Student: How does an antibody grip a largely helical site where greasy and aromatic side chains lie beside charged ones? It has to cover the former without stranding the latter away from water. The target is a sigma-70 family RNA polymerase sigma factor from Chitinophaga, possibly just one domain.

Target sequence: MDNLKHFKDENALWSAIKDGDAAAFKELYEAYADVLYRYGLRYLKDEDTIKDCIHDLFVDLHRYSRNLSDTVNIRFYLLGAFRRRLHEASKKAAAWKAGVDPEMEFLIEYDTQHLKIADEEQQQTMQQLAVALRQLPARQKEVIYLRYNAELSYEEIASVMKITVPTCRTLAYRAFQQLREQLKQVPVYYLAAVLLALLK

Starting antibody Fv: VH: EVQLVQSGAEVKKPGSSVKVSCKASGGTSSNYAISWVRQAPGQGLEWMGAIFRNLGTTNYAQKFQGRVTITADESTSTAYMELSSLRSEDTAVYYCARNSPSEANRLYWGQGTLVTVSS VL: NFMLTQPHSVSESPGKTVTISCTRSSGSDSGFFVQWYQQRPGSAPTTVIYEDDKRPSGVPDRFSGSIDSSSNSASLTISGLKTEDEADYYCQSIDELTPDMVFGGGTKLTVL

A model of the two together, with the target as the first chain:
């Protein structure tokens, strides 16, 4: 995160947030709002609800700034808090209760047309991977998205998703196994390169 | 099933460049990469970089960034690794490796090319 | 960037079982499926295990691989040791974010 304009590093930014510094909140919003918005699009199609969740997150952050922890990785703190709000908004939007407490769907939608792919065979591989990604179980999709789009460590992903680190690694491993089975001719290291291209 | 044949041993002076070739025969696959790995005498395997032919991208290990160039010629099924500004510590056996068409994460290795850089 | 740590050497008697470990560096989260290579002196490496536990055709079934994804480690096990198994063994994985290959430092297996 080398896009901070007015603060030495993330620790200085977070310290200023805790002190209620208005410039710190502006810089925090500018640094993370797009990351949060893109993550929200994986949960909800309603963009206004996503924006409301982001707004409410920053309002609460400002309101309760003096109660914030002294040591925080800002990225996973914001995503963790935001994920909780998205879950609550998703439940309210359902209007009906299916009588179950199912895992929230995680949507992977992307357009391979934005990628400059000169080889038609590569284009087919990218499209096949896109289909395979959409078919993963929700928790596996979320781990893969956070790993590649948000570039979080498995420790950070585990914190965001409220699971153990071993569980997080197992979900990633299972995701790659399923992708491998569906794309039999794609080696794992080649698959990693394609995931980076598709999910960014 | 896949055979990789590398160019012969070379003796080079410090400051010069070397270009090692790796020709593939047998098997065809549209989704493959060619990696270059070196091994100094008595040392372990060290990855130098790879060309991902169907992605059209090339990755280099940070240690070799700026000194190594990896290319491929599809018409001859040959990959090349060029290492410039040679030093005595670049004395090593240089291997190419390629994924199998049928066992995509199984690598086949070339026989190795000894490059000796004498000061 | 992560490292793969292997013991420098292991030794065991013919007929016995040896296990060679491969551990990703402390705090590292990187690494896809683990491959294992055998290298005899003067020869190119050959694959003995790929994708954690798969054995290429022609590799004896006394070679087996396992992974503990929860503990970030892998193991190569060779049962019924033969003198011809004396070689250097390397584990290898892939950096998930840059798909670079990462090799362990190698383990010299001596069969006494």
């Amino acid at each position: 995160m080398d896009n901070l304009k007015h603060f030495k590093d993330e620790n200085a930014l977070w310290s200023a947030i805790k002190d209620g510094d208005a410039a710190a909140f502006k810089e925090l919003y500018e640094a993370y709002a797009d990351v949060l918005y893109r993550y929200g699009l994986r949960y909800l199609k309603d963009e206004d609800t996503i924006k409301d969740c982001i707004h409410d997150l920053f309002v609460d952050l400002h309101r309760y700034s003096r109660n914030l922890s002294d040591t925080v990785n800002i990225r996973f703190y914001l995503l963790g808090a935001f994920r909780r709000r998205l879950h609550e908004a998703s439940k309210k939007a359902a209007a009906w209760k299916a009588g179950v407490d199912p895992e929230m769907e995680f949507l992977i939608e992307y357009d391979t047309q934005h990628l400059k792919i000169a080889d038609e065979e590569q284009q087919q591989t990218m499209q096949q991977l896109a289909v395979a990604l959409r078919q993963l179980p929700a928790r596996q999709k979320e781990v893969i998205y956070l790993r590649y789009n948000a570039e979080l460590s498995y420790e950070e992903i585990a914190s965001v998703m409220k699971i153990t680190v071993p569980t997080c690694r197992t979900l990633a491993y299972r995701a790659f196994q399923q992708l491998r089975e569906q794309l039999k001719q794609v080696p794992v290291y080649y698959l990693a390169a394609v995931l980076l291209a598709l999910l960014k | 099933e896949v055979q990789l044949v590398q160019s012969g041993a070379e003796v080079k002076k410090p400051g010069s460049s070397v270009k090692v070739s790796c020709k593939a025969s047998g098997g065809t696959s549209s989704n493959y990469a060619i990696s270059w790995v070196r091994q100094a005498p008595g040392q372990g395997l060290e990855w130098m970089g790879a060309i991902f032919r169907n992605l059209g991208t090339t990755n280099y290990a940070q240690k070799f960034q700026g000194r190594v160039t990896i290319t491929a010629d599809e018409s001859t099924s040959t990959a090349y690794m060029e290492l410039s500004s040679l030093r005595s510590e670049d004395t090593a056996v240089y291997y190419c490796a390629r994924n199998s068409p049928s066992e995509a994460n199984r690598l086949y290795w070339g026989q190795g090319t000894l490059v000796t850089v004498s000061s | 960037n992560f490292m793969l740590t292997q013991p420098h050497s292991v030794s065991e008697s013919p007929g016995k079982t040896v296990t060679i470990s491969c551990t990703r560096s402390s705090g590292s989260d990187s690494g896809f499926f683990v491959q294992w290579y055998q290298q005899r002196p003067g020869s190119a490496p050959t694959t003995v295990i790929y994708e954690d536990d798969k054995r290429p055709s022609g590799v004896p079934d006394r070679f087996s691989g396992s992974i503990d994804s929860s503990s970030n480690s892998a193991s190569l096990t060779i049962s019924g040791l033969k003198t011809e198994d004396e070689a250097d063994y390397y584990c290898q994985s892939i950096d998930e974010l840059t798909p670079d290959m990462v090799f362990g430092g190698g383990t010299k297996l001596t069969v006494l």

Tutor: Every structure here is predicted, and every outcome comes from scoring the modelled interface, with no experiment to confirm it. H: and L: mark the binder's heavy and light chains, target residues have no prefix, and numbering is sequential along each chain.

Student: What does the first trial, L:L97F in CDR-L3, do?

Tutor: Computed binding goes up sharply. Leucine only grazes R147, Y148 and L196, whereas phenylalanine rests against R147 and Y148. A flat ring probably suits the flat faces of arginine and tyrosine. This becomes the working design, the reference until something outranks it.

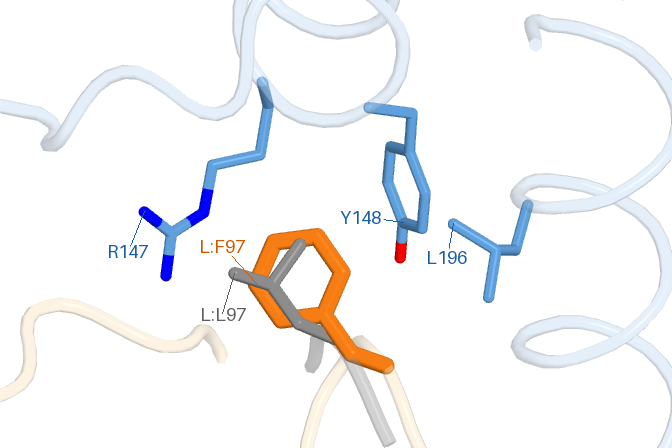
L:L97F with R147, Y148 and L196, showing the old side chain in gray, the new in orange and target residues in blue. In every panel, a dashed line is a polar contact in that particular model; only those that persist from model to model count as bonds in the text.

Student: And H:R53Q in CDR-H2?

Tutor: It ranks far worse and is dropped. The arginine has no consistent target contact, and the variant cannot be placed reliably, so contacts do not explain the loss.

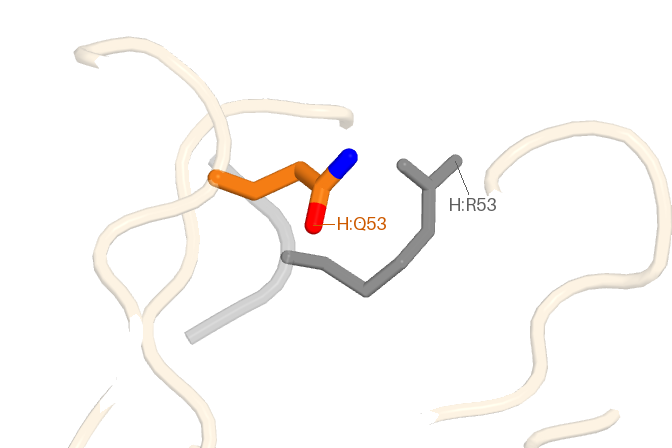
H:R53Q, with no target residue near enough to draw.

Student: What about L:S30G in CDR-L1?

Tutor: It is expected to help, and joins the working design. Serine brushes R147 and Y154, glycine only R147, and neighbouring L:D29 loses its packing against Y154. These contacts show no obvious gain; perhaps glycine lets the loop bend more comfortably.

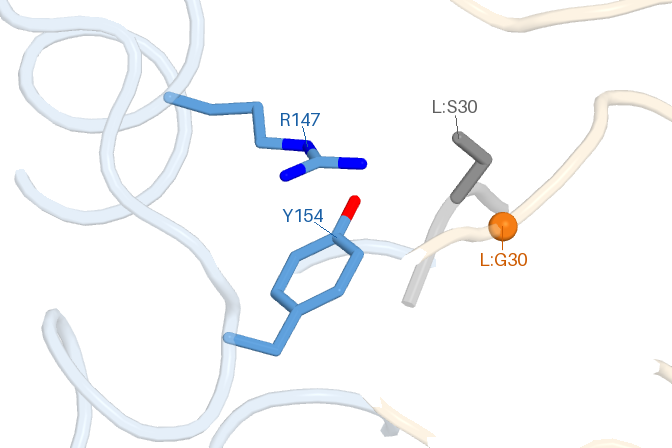
L:S30G with R147 and Y154.

Student: Suppose leucine returns, with L:F97L?

Tutor: That is inferior by the score, so phenylalanine stays. Here both side chains lie against R147 and Y148, suggesting that how well they fit matters beyond simply reaching those residues.

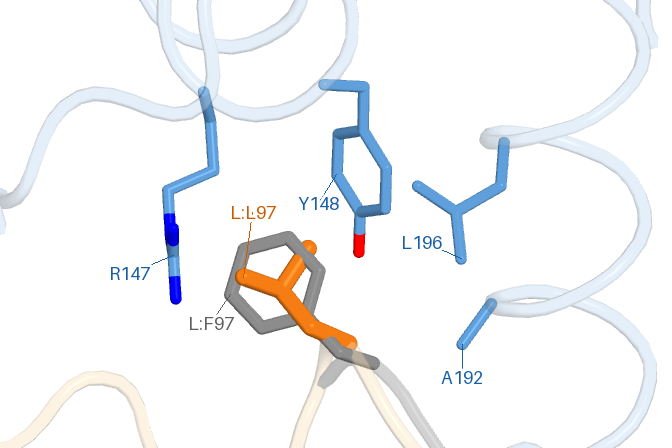
L:F97L with R147, Y148, A192 and L196.

Student: How does L:F32Y in CDR-L1 fare?

Tutor: The predicted effect is strongly negative, and it is discarded. Phenylalanine nestles against F176, L191 and A192; tyrosine keeps only F176, and the binder shifts. The added hydroxyl is probably unwelcome in this nonpolar patch.

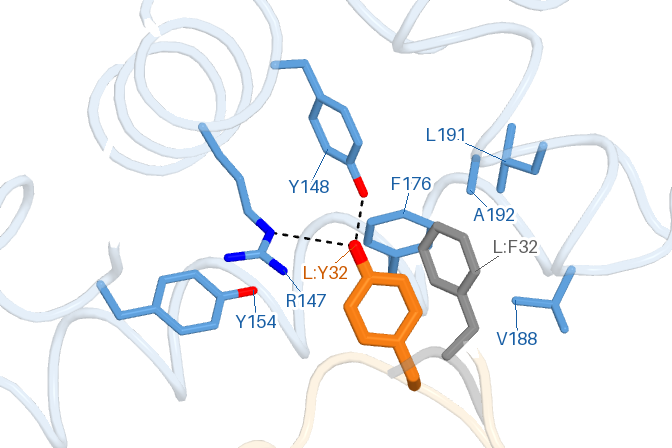
L:F32Y with nearby residues including F176, L191 and A192.

Student: What of H:N54Q+H:N99K+H:N105I, across CDR-H2 and CDR-H3?

Tutor: Computed binding goes down steeply, so none is kept. H:Q54 loses the hydrogen bond to Y189 and gains a backbone hydrogen bond with Q122, while position H:99 remains peripheral. Isoleucine at H:105 gives up asparagine's packing against V188 and hydrogen bond to its backbone. Those lost bonds may matter, but no single mutation can be blamed.

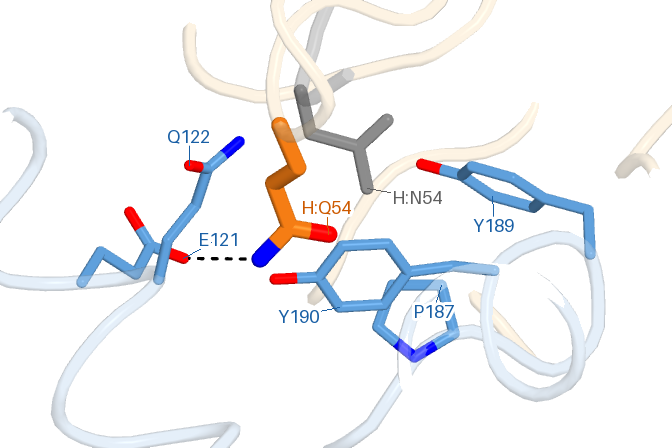
H:N54Q with E121, Q122, P187, Y189 and Y190.

Student: And L:F33R+L:E51Y+L:P99F, one in each light-chain CDR?

Tutor: The set ranks much worse and is left behind. In the working design, L:F33 leans on F176, R180 and V188, L:E51 forms a salt bridge with R180, and L:P99 meets Y189. The variant has no trustworthy placement. Adding positive charge near R180 while removing its acidic partner is a plausible cause.

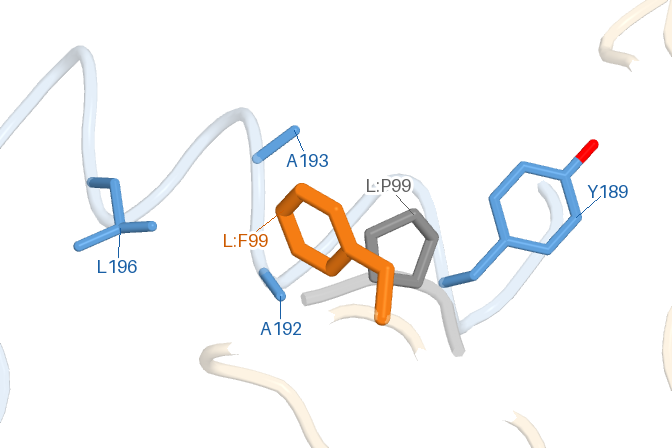
L:P99F laid onto the earlier design's pose, with Y189, A192, A193 and L196.

Student: What does L:P99L do alone?

Tutor: The ranking is essentially unchanged, and proline stays. Either side chain contacts Y189, so a modest nonpolar group may be enough at this CDR-L3 position.

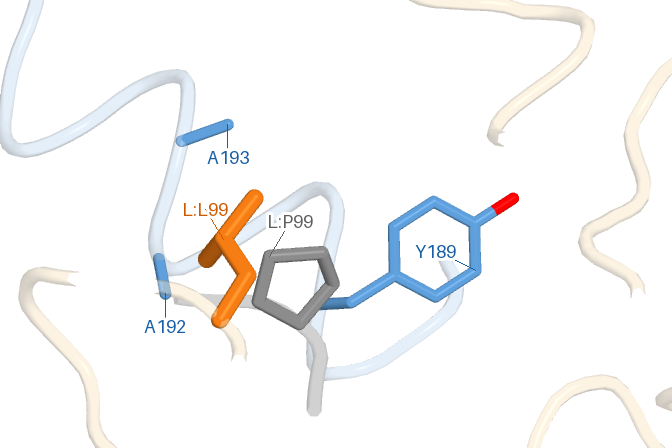
L:P99L with Y189, A192 and A193.

Student: And L:E51Y alone?

Tutor: It is expected to hurt badly and is rejected. Tyrosine lies against R180 and V188 but cannot replace the salt bridge from CDR-L2. The binder also shifts, and L:F32 loses F176. Charge pairing seems more valuable here than extra packing.

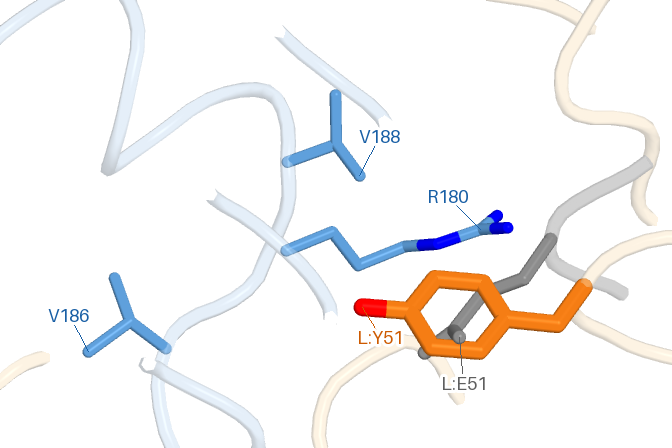
L:E51Y with R180, V186 and V188.

Student: How about L:F97Y?

Tutor: It is far inferior by the score, so L:F97 remains. Phenylalanine sits against R147 and Y148, but the tyrosine variant's position is too uncertain to read contacts from. Its hydroxyl might be crowded or poorly solvated.

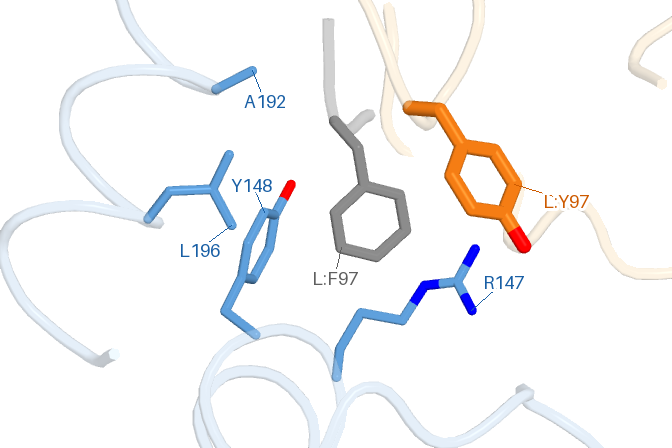
L:F97Y laid onto the earlier design's pose, with R147, Y148, A192 and L196.

Student: What happens with H:F52L+H:R53H+H:N105D, in CDR-H2 and CDR-H3?

Tutor: This ranks better, and all three enter the working design. H:L52 reaches Y189, Y190 and A193, where phenylalanine meets only Y189. H:H53 gains a backbone hydrogen bond with Q122. H:D105 keeps asparagine's contacts with V188 and adds a salt bridge to R180, as its similar shape and negative charge allow. The binder also moves, bringing H:N31 to T125 and Y190. Any of these could contribute, so credit belongs to the set.

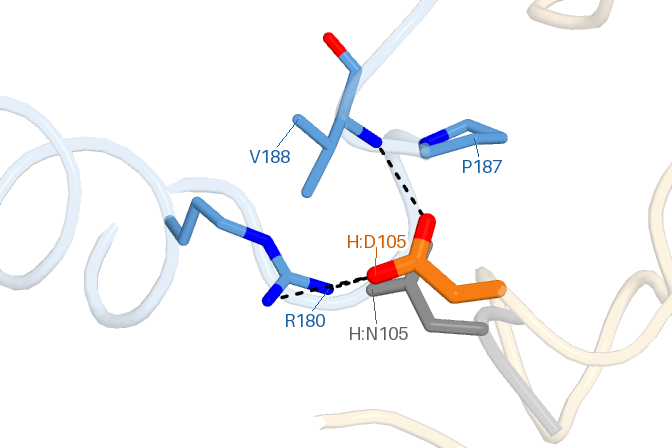
H:N105D with R180, P187 and V188.

Student: And H:Y32G+H:P101E+L:E96A, in CDR-H1, CDR-H3 and CDR-L3?

Tutor: Computed binding drops a long way, and the working design stands. Alanine at L:96 retains F176 and the backbone hydrogen bond with Y148, but loses A192. The two heavy-chain positions hardly engage the target before or after. Introducing glycine and removing proline could loosen their loops, though this trial cannot separate the causes.

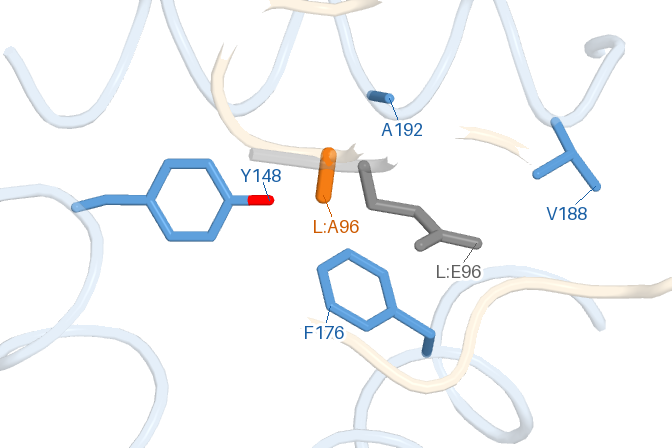
L:E96A with Y148, F176, V188 and A192.

Student: What does H:N59I in CDR-H2 do?

Tutor: Its predicted effect is negative, so asparagine stays. The amide hydrogen-bonds to Y189, while isoleucine finds no lasting contact. Y189 apparently benefits from a polar partner as well as nonpolar cover.

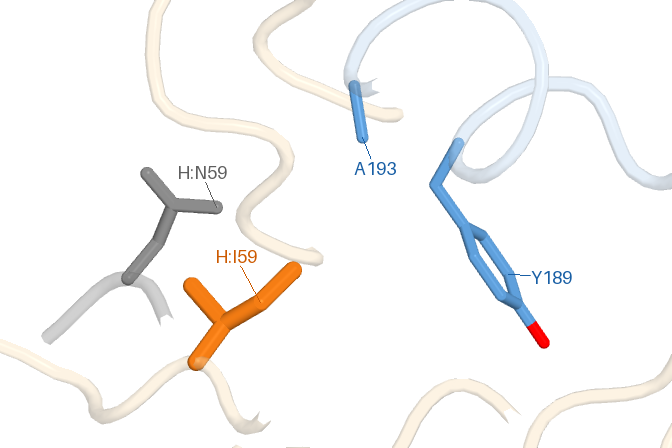
H:N59I with Y189 and A193.

Student: How about H:N99I+L:G31L+L:I94V, in CDR-H3, CDR-L1 and CDR-L3?

Tutor: It ranks far worse and is not adopted. Position H:99 contacts P187 either way, and L:31 loses only a glancing touch of R169. The shorter valine at L:94 keeps Y189 but no longer reaches V188. That gap, or the loss of glycine's flexibility, may contribute; neither is isolated.

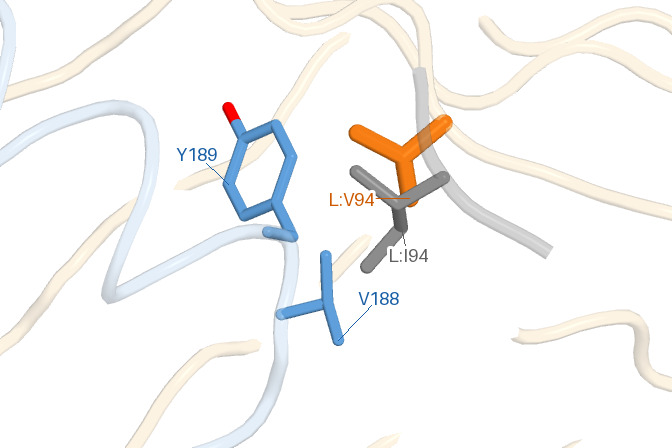
L:I94V with V188 and Y189.

Student: Which design comes out best overall?

Tutor: The one carrying L:L97F+L:S30G+H:F52L+H:R53H+H:N105D. It is far superior to the start by the score, with moderate confidence in its predicted interface.

Its sequence: VH: EVQLVQSGAEVKKPGSSVKVSCKASGGTSSNYAISWVRQAPGQGLEWMGAILHNLGTTNYAQKFQGRVTITADESTSTAYMELSSLRSEDTAVYYCARNSPSEADRLYWGQGTLVTVSS VL: NFMLTQPHSVSESPGKTVTISCTRSSGSDGGFFVQWYQQRPGSAPTTVIYEDDKRPSGVPDRFSGSIDSSSNSASLTISGLKTEDEADYYCQSIDEFTPDMVFGGGTKLTVL

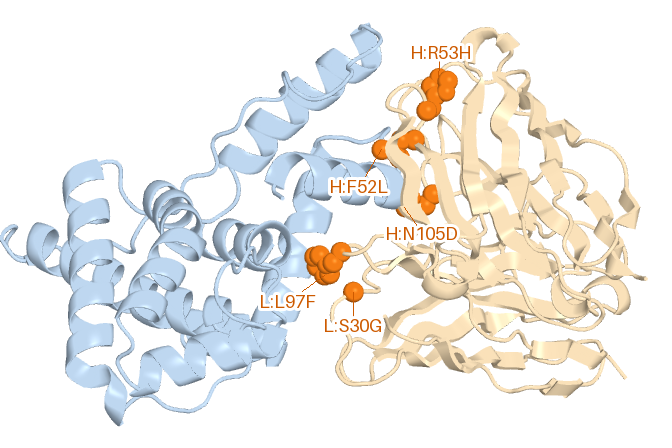
The whole final complex, with the target pale blue, the binder pale orange and side chains that differ from the start as orange spheres.

Student: So what does this target want from a binder?

Tutor: The predictions favor nonpolar cover over V188, Y189, Y190 and A193, supplied by H:L52, L:I94 and L:P99, with H:N59 hydrogen-bonding to Y189. They favor phenylalanine at L:32 against F176, alongside L:F33, and at L:97 against R147 and Y148. R180 appears to want an acidic partner: the evidence is direct for L:E51, while H:D105 is supported only as part of a set. Glycine is preferred to serine at L:30, and leucine is tolerated at L:99. The predictions argue against adding a hydroxyl to L:F32 or L:F97, placing glutamine at H:53, or trading the salt bridge at L:51 or the hydrogen bond at H:59 for a greasier side chain.